Target: the Rv0078-like C-terminal domain-containing transcriptional regulator from Providencia.

Target sequence: MRDAKAVLGDFLAKSNLQCTEQIERLLHQLVQNGVIKSIDTHALAFLINGGLAEAAYWISQGDSQQRLKKSVDAIDMLLSGLLLTKD

Starting nanobody, numbered sequentially: EVQLVESGGGTVQPGGSLRLSCEVSGTLLSLPRYGWDRQAPGKQRELVATITSNGNTKYADSVKGRFAISRDKDKNTVYLEMNNLKPEDTAVYYCDVLYPNLSTLTLARSWGQGTQVTVSS

Predicted complex (target, then binder):
């Protein structure tokens, strides 16, 4: 079925990254629910949107399965840095 | 696609203890926040405890010092240790997970079926 990495991969492959506002709302909800640190969600949404758009372009230029996997792994690692500190 | 199955509920006397378990299966999630909620008859569902993927915990005031949430990453299982139980703790307890759904750009939530905890006088 669907997992978070597969869902992220679908998003990247489709290049549906024009919705900075939707990303900002999701980030805000993650902050409000204590999932991630309280940070400027506006700026972060622009960075994430831009990064996803570039990843989608890069994936389309080569071995799409390999590049998609690498992109998903990289995004997951970056997003993990947003977790509230306890470690 | 993510499935949550609670167990460990039952009937105990006031002052007793129970350990609830929640097995998480299906899709691997990024940035999940796991939690336990409860709903007593005629009352609204209330958040009891949460744990983030990196181990940060929070508790409702009514259970602080008595309940402890924990997670075994190897077994993909979330626990709620409940001590010094009171009649007011009687409820159906639900495990939940809250996570970003990047396909829809929304915050998704999934619930288990619930397990009954009864603290009888």
């Amino acid at each position: 079925m669907r997992d978070a990495k597969a869902v992220l991969g679908d998003f990247l492959a489709k290049s549906n990254l024009q919705c900075t506002e939707q990303i900002e709302r999701l980030l805000h909800q993650l902050v409000q629910n204590g999932v991630i640190k309280s940070i400027d969600t506006h700026a972060l949404a622009f960075l994430i949107n831009g990064g996803l758009a570039e990843a989608a372009y890069w994936i389309s230029q080569g071995d799409s399965q390999q590049r998609l996997k690498k992109s998903v792994d990289a995004i997951d690692m970056l997003l993990s840095g947003l977790l509230l500190t306890k470690d | 696609e993510v499935q949550l199955v609670e167990s460990g509920g039952g009937t105990v006397q006031p002052g007793g203890s129970l350990r609830l378990s929640c097995e998480v299966s299906g899709t691997l999630l990024s940035l999940p926040r796991y939690g336990w909620d409860r709903q007593a008859p005629g009352k609204q569902r209330e958040l009891v405890a949460t744990i983030t993927s990196n181990g940060n915990t929070k508790y409702a005031d009514s259970v602080k010092g008595r309940f402890a949430i924990s997670r075994d990453k190897d077994k993909n299982t979330v626990y709620l240790e409940m001590n010094n139980l009171k009649p007011e703790d009687t409820a159906v307890y639900y495990c939940d997970v809250l996570y970003p759904n990047l396909s829809t750009l929304t915050l998704a939530r999934s619930w288990g079926q619930g397990t009954q905890v009864t603290v009888s006088s």

All structures and binding outcomes here are computed, not measured.

## Design 1

What does Asn54→Gly + Asn56→Ile do in the nanobody's CDR2?

Result: Predicted binding is stronger, and this becomes the current lead. The starting nanobody has no reliable pose, whereas Ile56 now lies against target Leu84, Thr85 and Lys86, and Gly54 grazes the same loop. The hydrophobic isoleucine plausibly supplies an anchor, though the two substitutions are not separated.

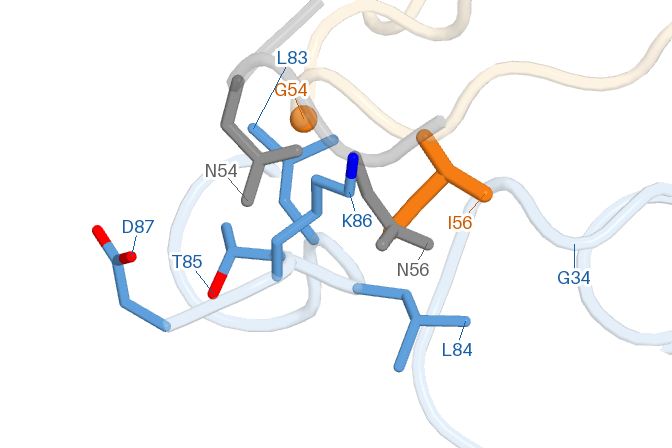
Asn54→Gly + Asn56→Ile beside target Leu83 to Lys86, with old side chains gray, new ones orange and target residues blue. In every panel, a dashed line is a polar contact in that particular model; the text counts only contacts that most of the models share.

## Design 2

How does Ile56→Asp + Pro100→Val fare?

Result: The modelled interface deteriorates. Asp56 keeps target Leu84 and Thr85 but loses Lys86, despite their opposite charges. In CDR3, Val100 adds target Leu30 to proline's contact with Leu26. That gain and others in CDR1 apparently cannot offset the loss of isoleucine's nonpolar surface or proline's rigidity.

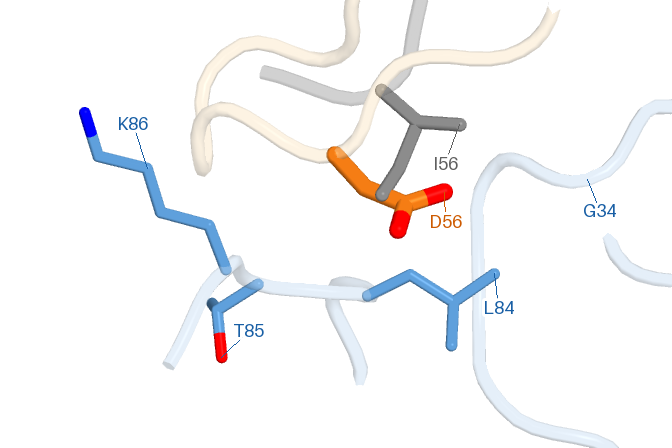
Ile56→Asp near target Leu84, Thr85 and Lys86.

## Design 3

What follows from Gly55→Ile + Ile56→Val in CDR2?

Result: The pair is expected to hurt. Ile55 only brushes target Lys86, as glycine does, while the shorter Val56 no longer reaches it. Added bulk at 55 brings no new contact and may restrict the loop's backbone.

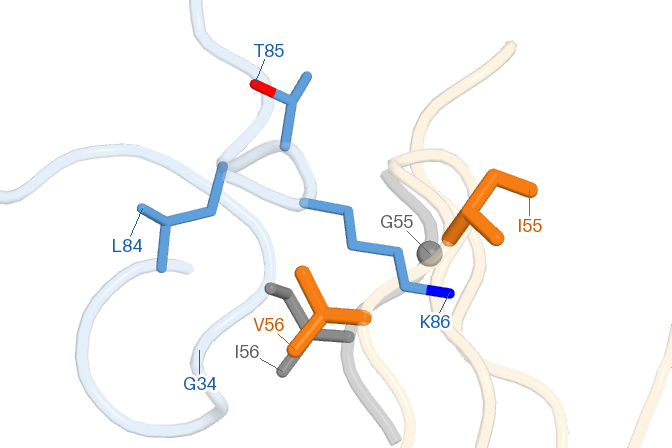
Gly55→Ile + Ile56→Val near target Leu84, Thr85 and Lys86.

## Design 4

What happens with Gly54→Asn + Thr104→Leu?

Result: Predicted binding is much weaker, with no dependable pose. In the current lead, Gly54 skims target Leu83 to Lys86 and CDR3's Thr104 has no consistent partner. Such slight contacts do not explain the loss.

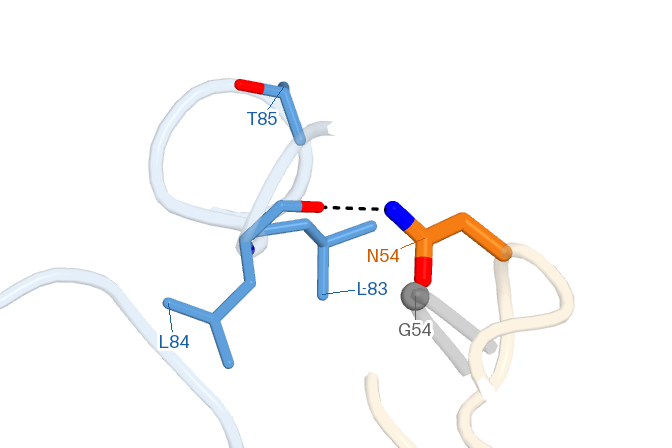
Gly54→Asn beside target Leu83, Leu84 and Thr85.

## Design 5

How does CDR2 respond to Ser53→Gly + Ile56→Asn?

Result: The modelled interface worsens. Position 53 stays at the edge of target Leu83, but Asn56 only grazes the Leu84 to Lys86 stretch where isoleucine sits snugly. This suggests that a polar amide is a poor replacement, although Gly53 may also loosen the loop.

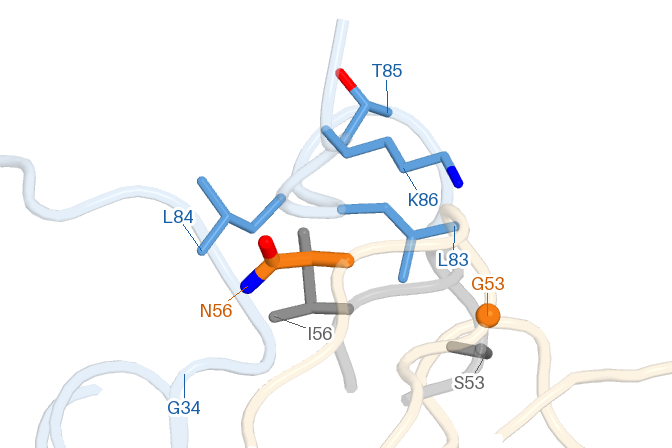
Ser53→Gly + Ile56→Asn near target Gly34 and Leu83 to Lys86.

## Design 6

What is the effect of Ile56→Thr + Leu98→Trp?

Result: This is expected to hurt badly, and the pose becomes uncertain. In the current lead, Ile56 rests on target Leu84 to Lys86, and CDR3's Leu98 on target Asn33. Threonine offers less nonpolar surface and tryptophan needs far more room, so either could be responsible.

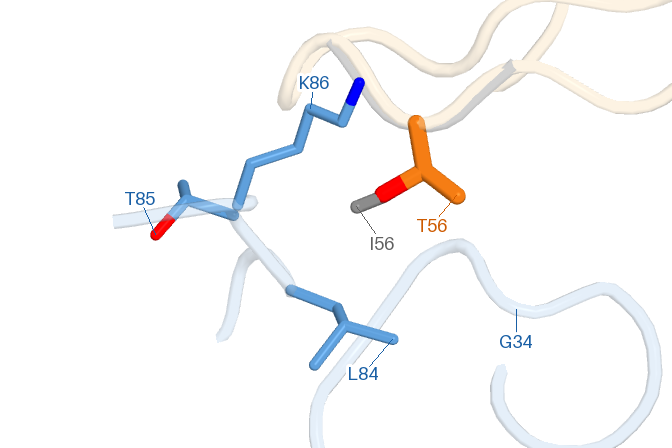
Ile56→Thr overlaid on the earlier pose, near target Leu84, Thr85 and Lys86.

## Design 7

What comes of Arg33→Ser + Leu105→Gly?

Result: Predicted binding weakens sharply, leaving no credible pose. In the current lead, CDR1's Arg33 hydrogen-bonds to target Asn33, and CDR3's Leu105 nestles against target Gln22 and Ile23. Serine is probably too short for that bond, and glycine has no side chain to pack.

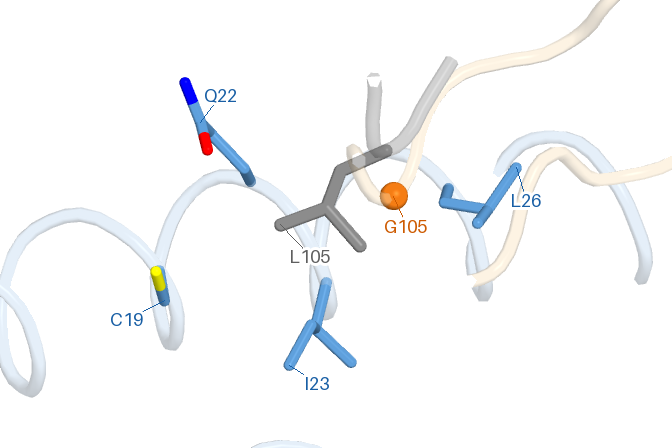
Leu105→Gly overlaid on the earlier pose, near target Cys19, Gln22, Ile23 and Leu26.

## Design 8

What does Leu31→Ile + Gly54→Asn do?

Result: The modelled interface improves, making this the current lead. CDR1's Ile31 retains target Leu79 and Leu83 and adds Ser80. Asn54 goes from glycine's glancing contact to packing against target Leu83 and hydrogen-bonding to the Leu84 backbone. Nanobody Arg33 switches its bond to the backbone of target Asn33 and also meets Val35. Since Asn54 is tolerated here, Design 4's loss may stem from Leu104 or from that combination.

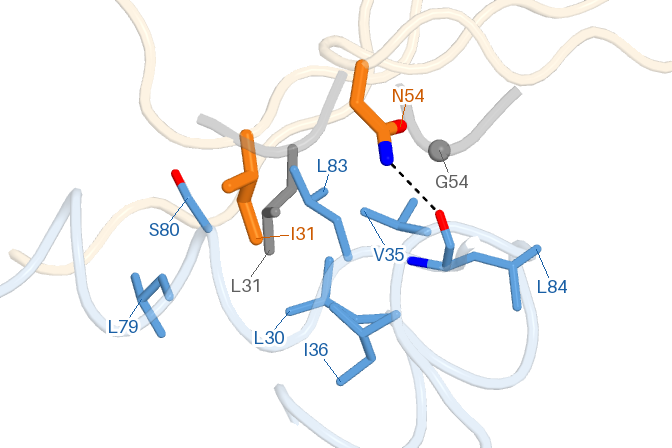
Leu31→Ile + Gly54→Asn near target Leu79, Ser80, Leu83 and Leu84.

## Design 9

How does CDR3 take Ser103→Gly + Leu105→Phe?

Result: Predicted binding is far weaker, and no clear pose emerges. The current lead's Ser103 only skirts target Val7 and Asp10, but its Leu105 fits against target Cys19, Gln22 and Ile23. A rigid ring may suit that helical surface poorly, or glycine may make the loop too flexible.

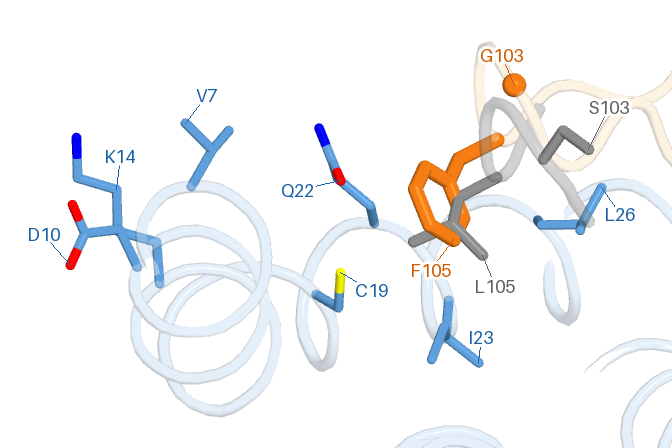
Ser103→Gly + Leu105→Phe near target Val7, Asp10, Cys19, Gln22 and Ile23.

## Design 10

What happens with Ser30→Tyr + Ser103→Trp?

Result: The modelled interface deteriorates severely, losing any reliable pose. CDR1's Ser30 hydrogen-bonds to target Asp76 in the current lead, and tyrosine would put its hydroxyl much farther out. Tryptophan adds considerable bulk where Ser103 has only fleeting contact, so crowding at either site is plausible.

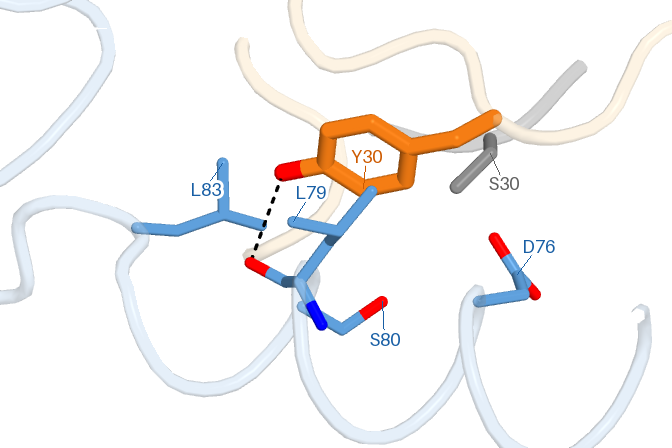
Ser30→Tyr near target Asp76, Leu79, Ser80 and Leu83.

## Design 11

How does Ile56→Asn + Pro100→Ile perform?

Result: The pair is expected to hurt greatly. Asn56 trades packing along target Leu84 to Lys86 for a hydrogen bond to the Leu84 backbone, and Ile100 keeps target Leu26 but loses Leu30. The pose shifts, and nanobody Ile31 leaves target Ser80. The new bond seems poor compensation for the lost packing.

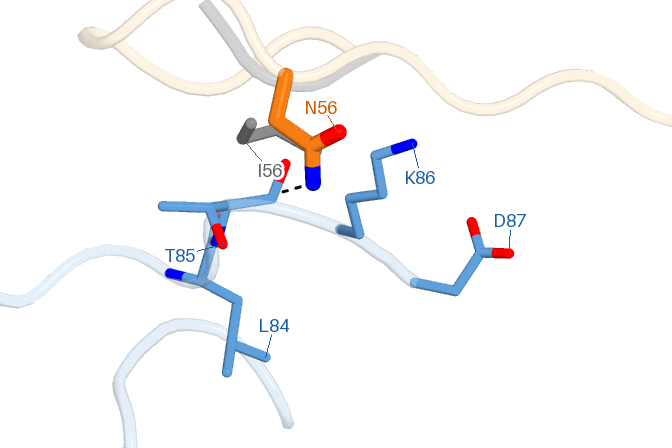
Ile56→Asn near target Leu84 to Asp87, with the earlier binder overlaid on the new pose.

## Design 12

What follows from Ser30→Asp + Leu98→Phe?

Result: Predicted binding falls steeply, and the pose is unresolved. Aspartate replaces the serine that hydrogen-bonds to target Asp76, probably setting two negative charges against each other. Phenylalanine may also be too bulky where Leu98 meets target Asn33.

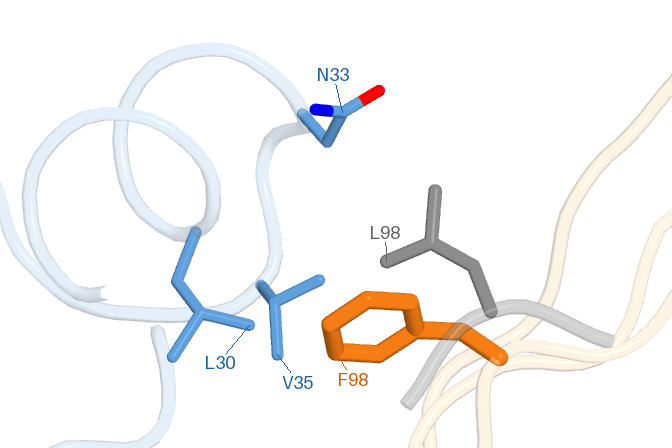
Leu98→Phe overlaid on the earlier pose, near target Leu30, Asn33 and Val35.

## Design 13

What does Leu102→Tyr + Ser103→Ala + Leu107→Tyr do in CDR3?

Result: The modelled interface is much worse, with no trustworthy pose. In the current lead, Leu107 lies on target Leu26, Gln29 and Leu30, while Leu102 lightly touches target Leu26, Ile75 and Leu79. Larger, more polar tyrosines may not fit this mostly hydrophobic surface, though Ala103 cannot be ruled out.

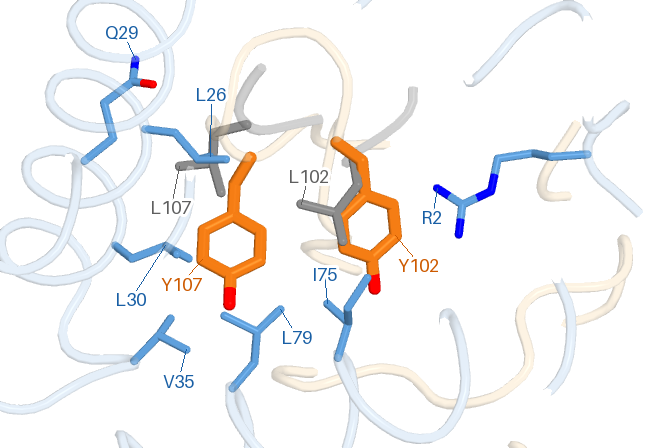
Leu102→Tyr + Leu107→Tyr overlaid on the earlier pose, near target Leu26, Gln29, Leu30, Ile75 and Leu79.

## Design 14

How does Leu98→Pro + Ser103→Thr turn out?

Result: It is expected to hurt substantially, and the pose is no longer well defined. Proline removes the leucine that rests on target Asn33 and could distort the base of CDR3. Thr103 is a milder change, at a site that only brushes target Val7 and Asp10.

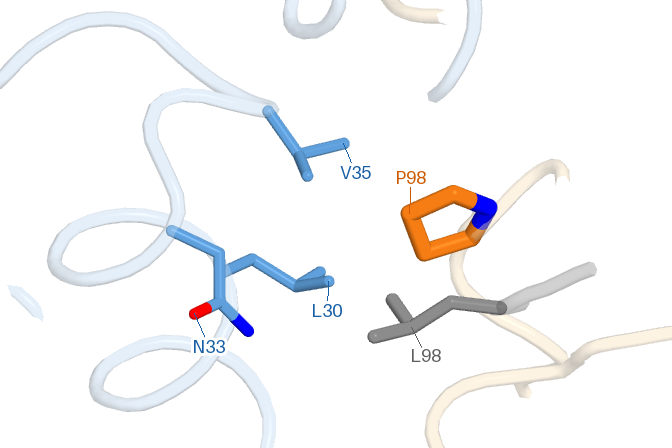
Leu98→Pro near target Leu30, Asn33 and Val35.

## Design 15

What is the effect of Ile31→Leu + Pro32→Val + Asn54→Gly?

Result: Predicted binding is stronger, and this becomes the current lead. The pose shifts, with Leu31 holding target Leu79 and Leu83 and exchanging Ser80 for Ile36. Nanobody Leu29 and the Ser30 backbone gain contact with target Asp76, while Arg33 returns to its earlier bond with target Asn33. Gly54 gives up the hydrogen bond to target Leu84.

This design differs from Design 1 only by Pro32→Val, which isolates valine as the gain over that earlier lead. Val32 merely grazes target Val35, where proline has no steady contact, so it probably acts by letting CDR1 settle differently.

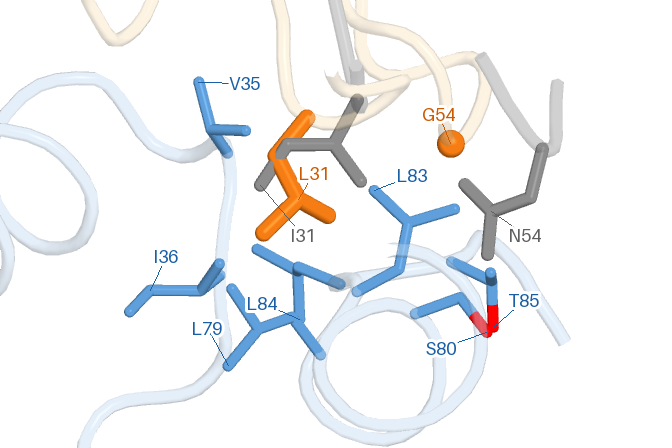
Ile31→Leu + Asn54→Gly near target Ile36, Leu79, Ser80, Leu83 and Leu84.

## Design 16

What comes of Leu28→Ile + Thr52→Asp + Pro100→Asp?

Result: The modelled interface deteriorates drastically, with no convincing pose. The current lead's Thr52 sits on target Val35 and its Pro100 on target Leu26, so both aspartates put charge against nonpolar side chains. That seems a likelier cause than the conservative change at Leu28, which only skims target Val72 and Asp76.

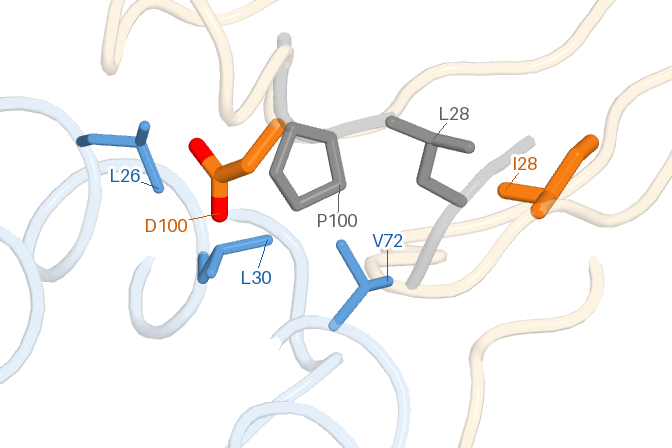
Leu28→Ile + Pro100→Asp overlaid on the earlier pose, near target Leu26, Leu30 and Val72.

## Design 17

How does Arg33→Met + Thr104→Met fare?

Result: Predicted binding is weaker. Met33 still reaches target Asn33 but cannot make arginine's hydrogen bond, and Met104 touches target Gln22 as lightly as threonine does. The missing bond is the most apparent explanation.

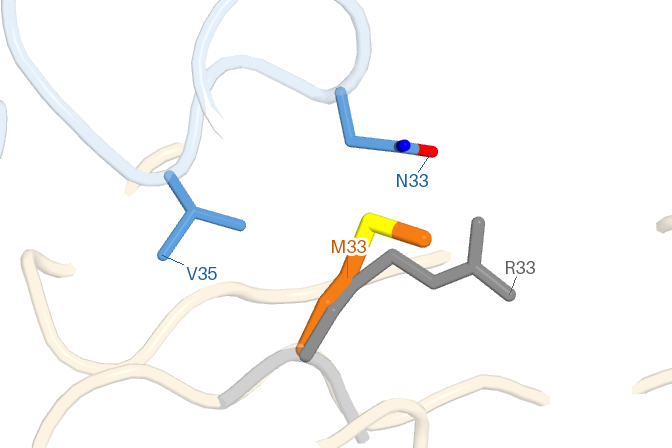
Arg33→Met near target Asn33 and Val35.

## Design 18

What happens with Gly54→Asn + Ile56→Val + Leu105→Tyr?

Result: The combination is expected to hurt considerably. Asn54 again contacts target Leu83 and bonds to the Leu84 backbone, but Val56 keeps only Thr85, and Tyr105 loses target Cys19 while retaining Gln22 and Ile23. Nanobody Arg33, Thr52 and Ser53 also lose their contacts with target Asn33, Val35 and Leu83, respectively. These scattered losses appear to outweigh the added bond.

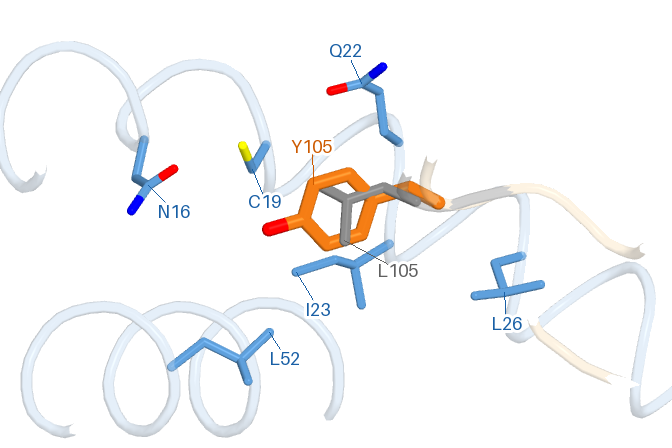
Leu105→Tyr near target Cys19, Gln22, Ile23 and Leu26.

## The overall lead

Design 15 is the best, carrying Pro32→Val + Asn54→Gly + Asn56→Ile relative to the start. Its predicted binding is far stronger than the starting nanobody's, and its interface is modelled with confidence.

Final sequence: EVQLVESGGGTVQPGGSLRLSCEVSGTLLSLVRYGWDRQAPGKQRELVATITSGGITKYADSVKGRFAISRDKDKNTVYLEMNNLKPEDTAVYYCDVLYPNLSTLTLARSWGQGTQVTVSS

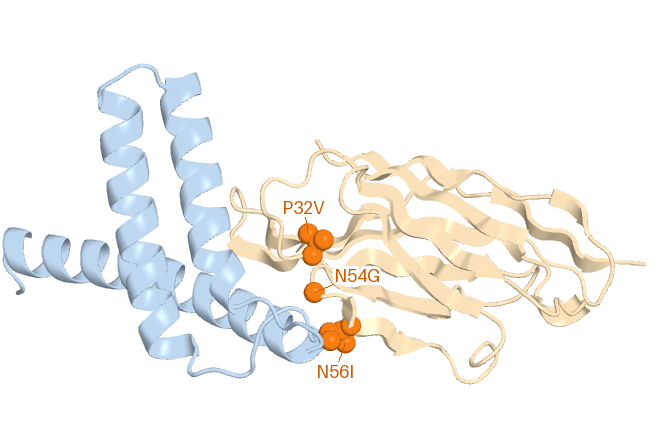
The final complex, with the target pale blue, the nanobody pale orange and side chains that differ from the start as orange spheres.

## What does this target want from a binder?

The predictions favor aliphatic packing from all three nanobody loops, supported by a few hydrogen bonds. Most substitutions are tested in groups, so individual preferences are largely inferred.

In CDR1, they favor Ser30 bonding to target Asp76, with Leu29 alongside, and Arg33 bonding to target Asn33. Position 31 suits leucine or isoleucine against target Leu79 and Leu83, and valine is preferred to proline at 32.

In CDR2, they favor Ile56 along target Leu84 to Lys86, with every smaller or more polar replacement tried appearing in a design predicted to be weaker. The small Thr52 and Ser53 meet target Val35 and Leu83, while position 54 accepts glycine or asparagine, depending on context.

In CDR3, they favor Leu98 on target Asn33, Pro100 on Leu26, Leu105 on Cys19, Gln22 and Ile23, and Leu107 on Gln29 and Leu30.

The predictions argue against aromatic replacements for these leucines, negative charge facing target Asp76, Val35 or Leu26, and giving up established packing for a single hydrogen bond.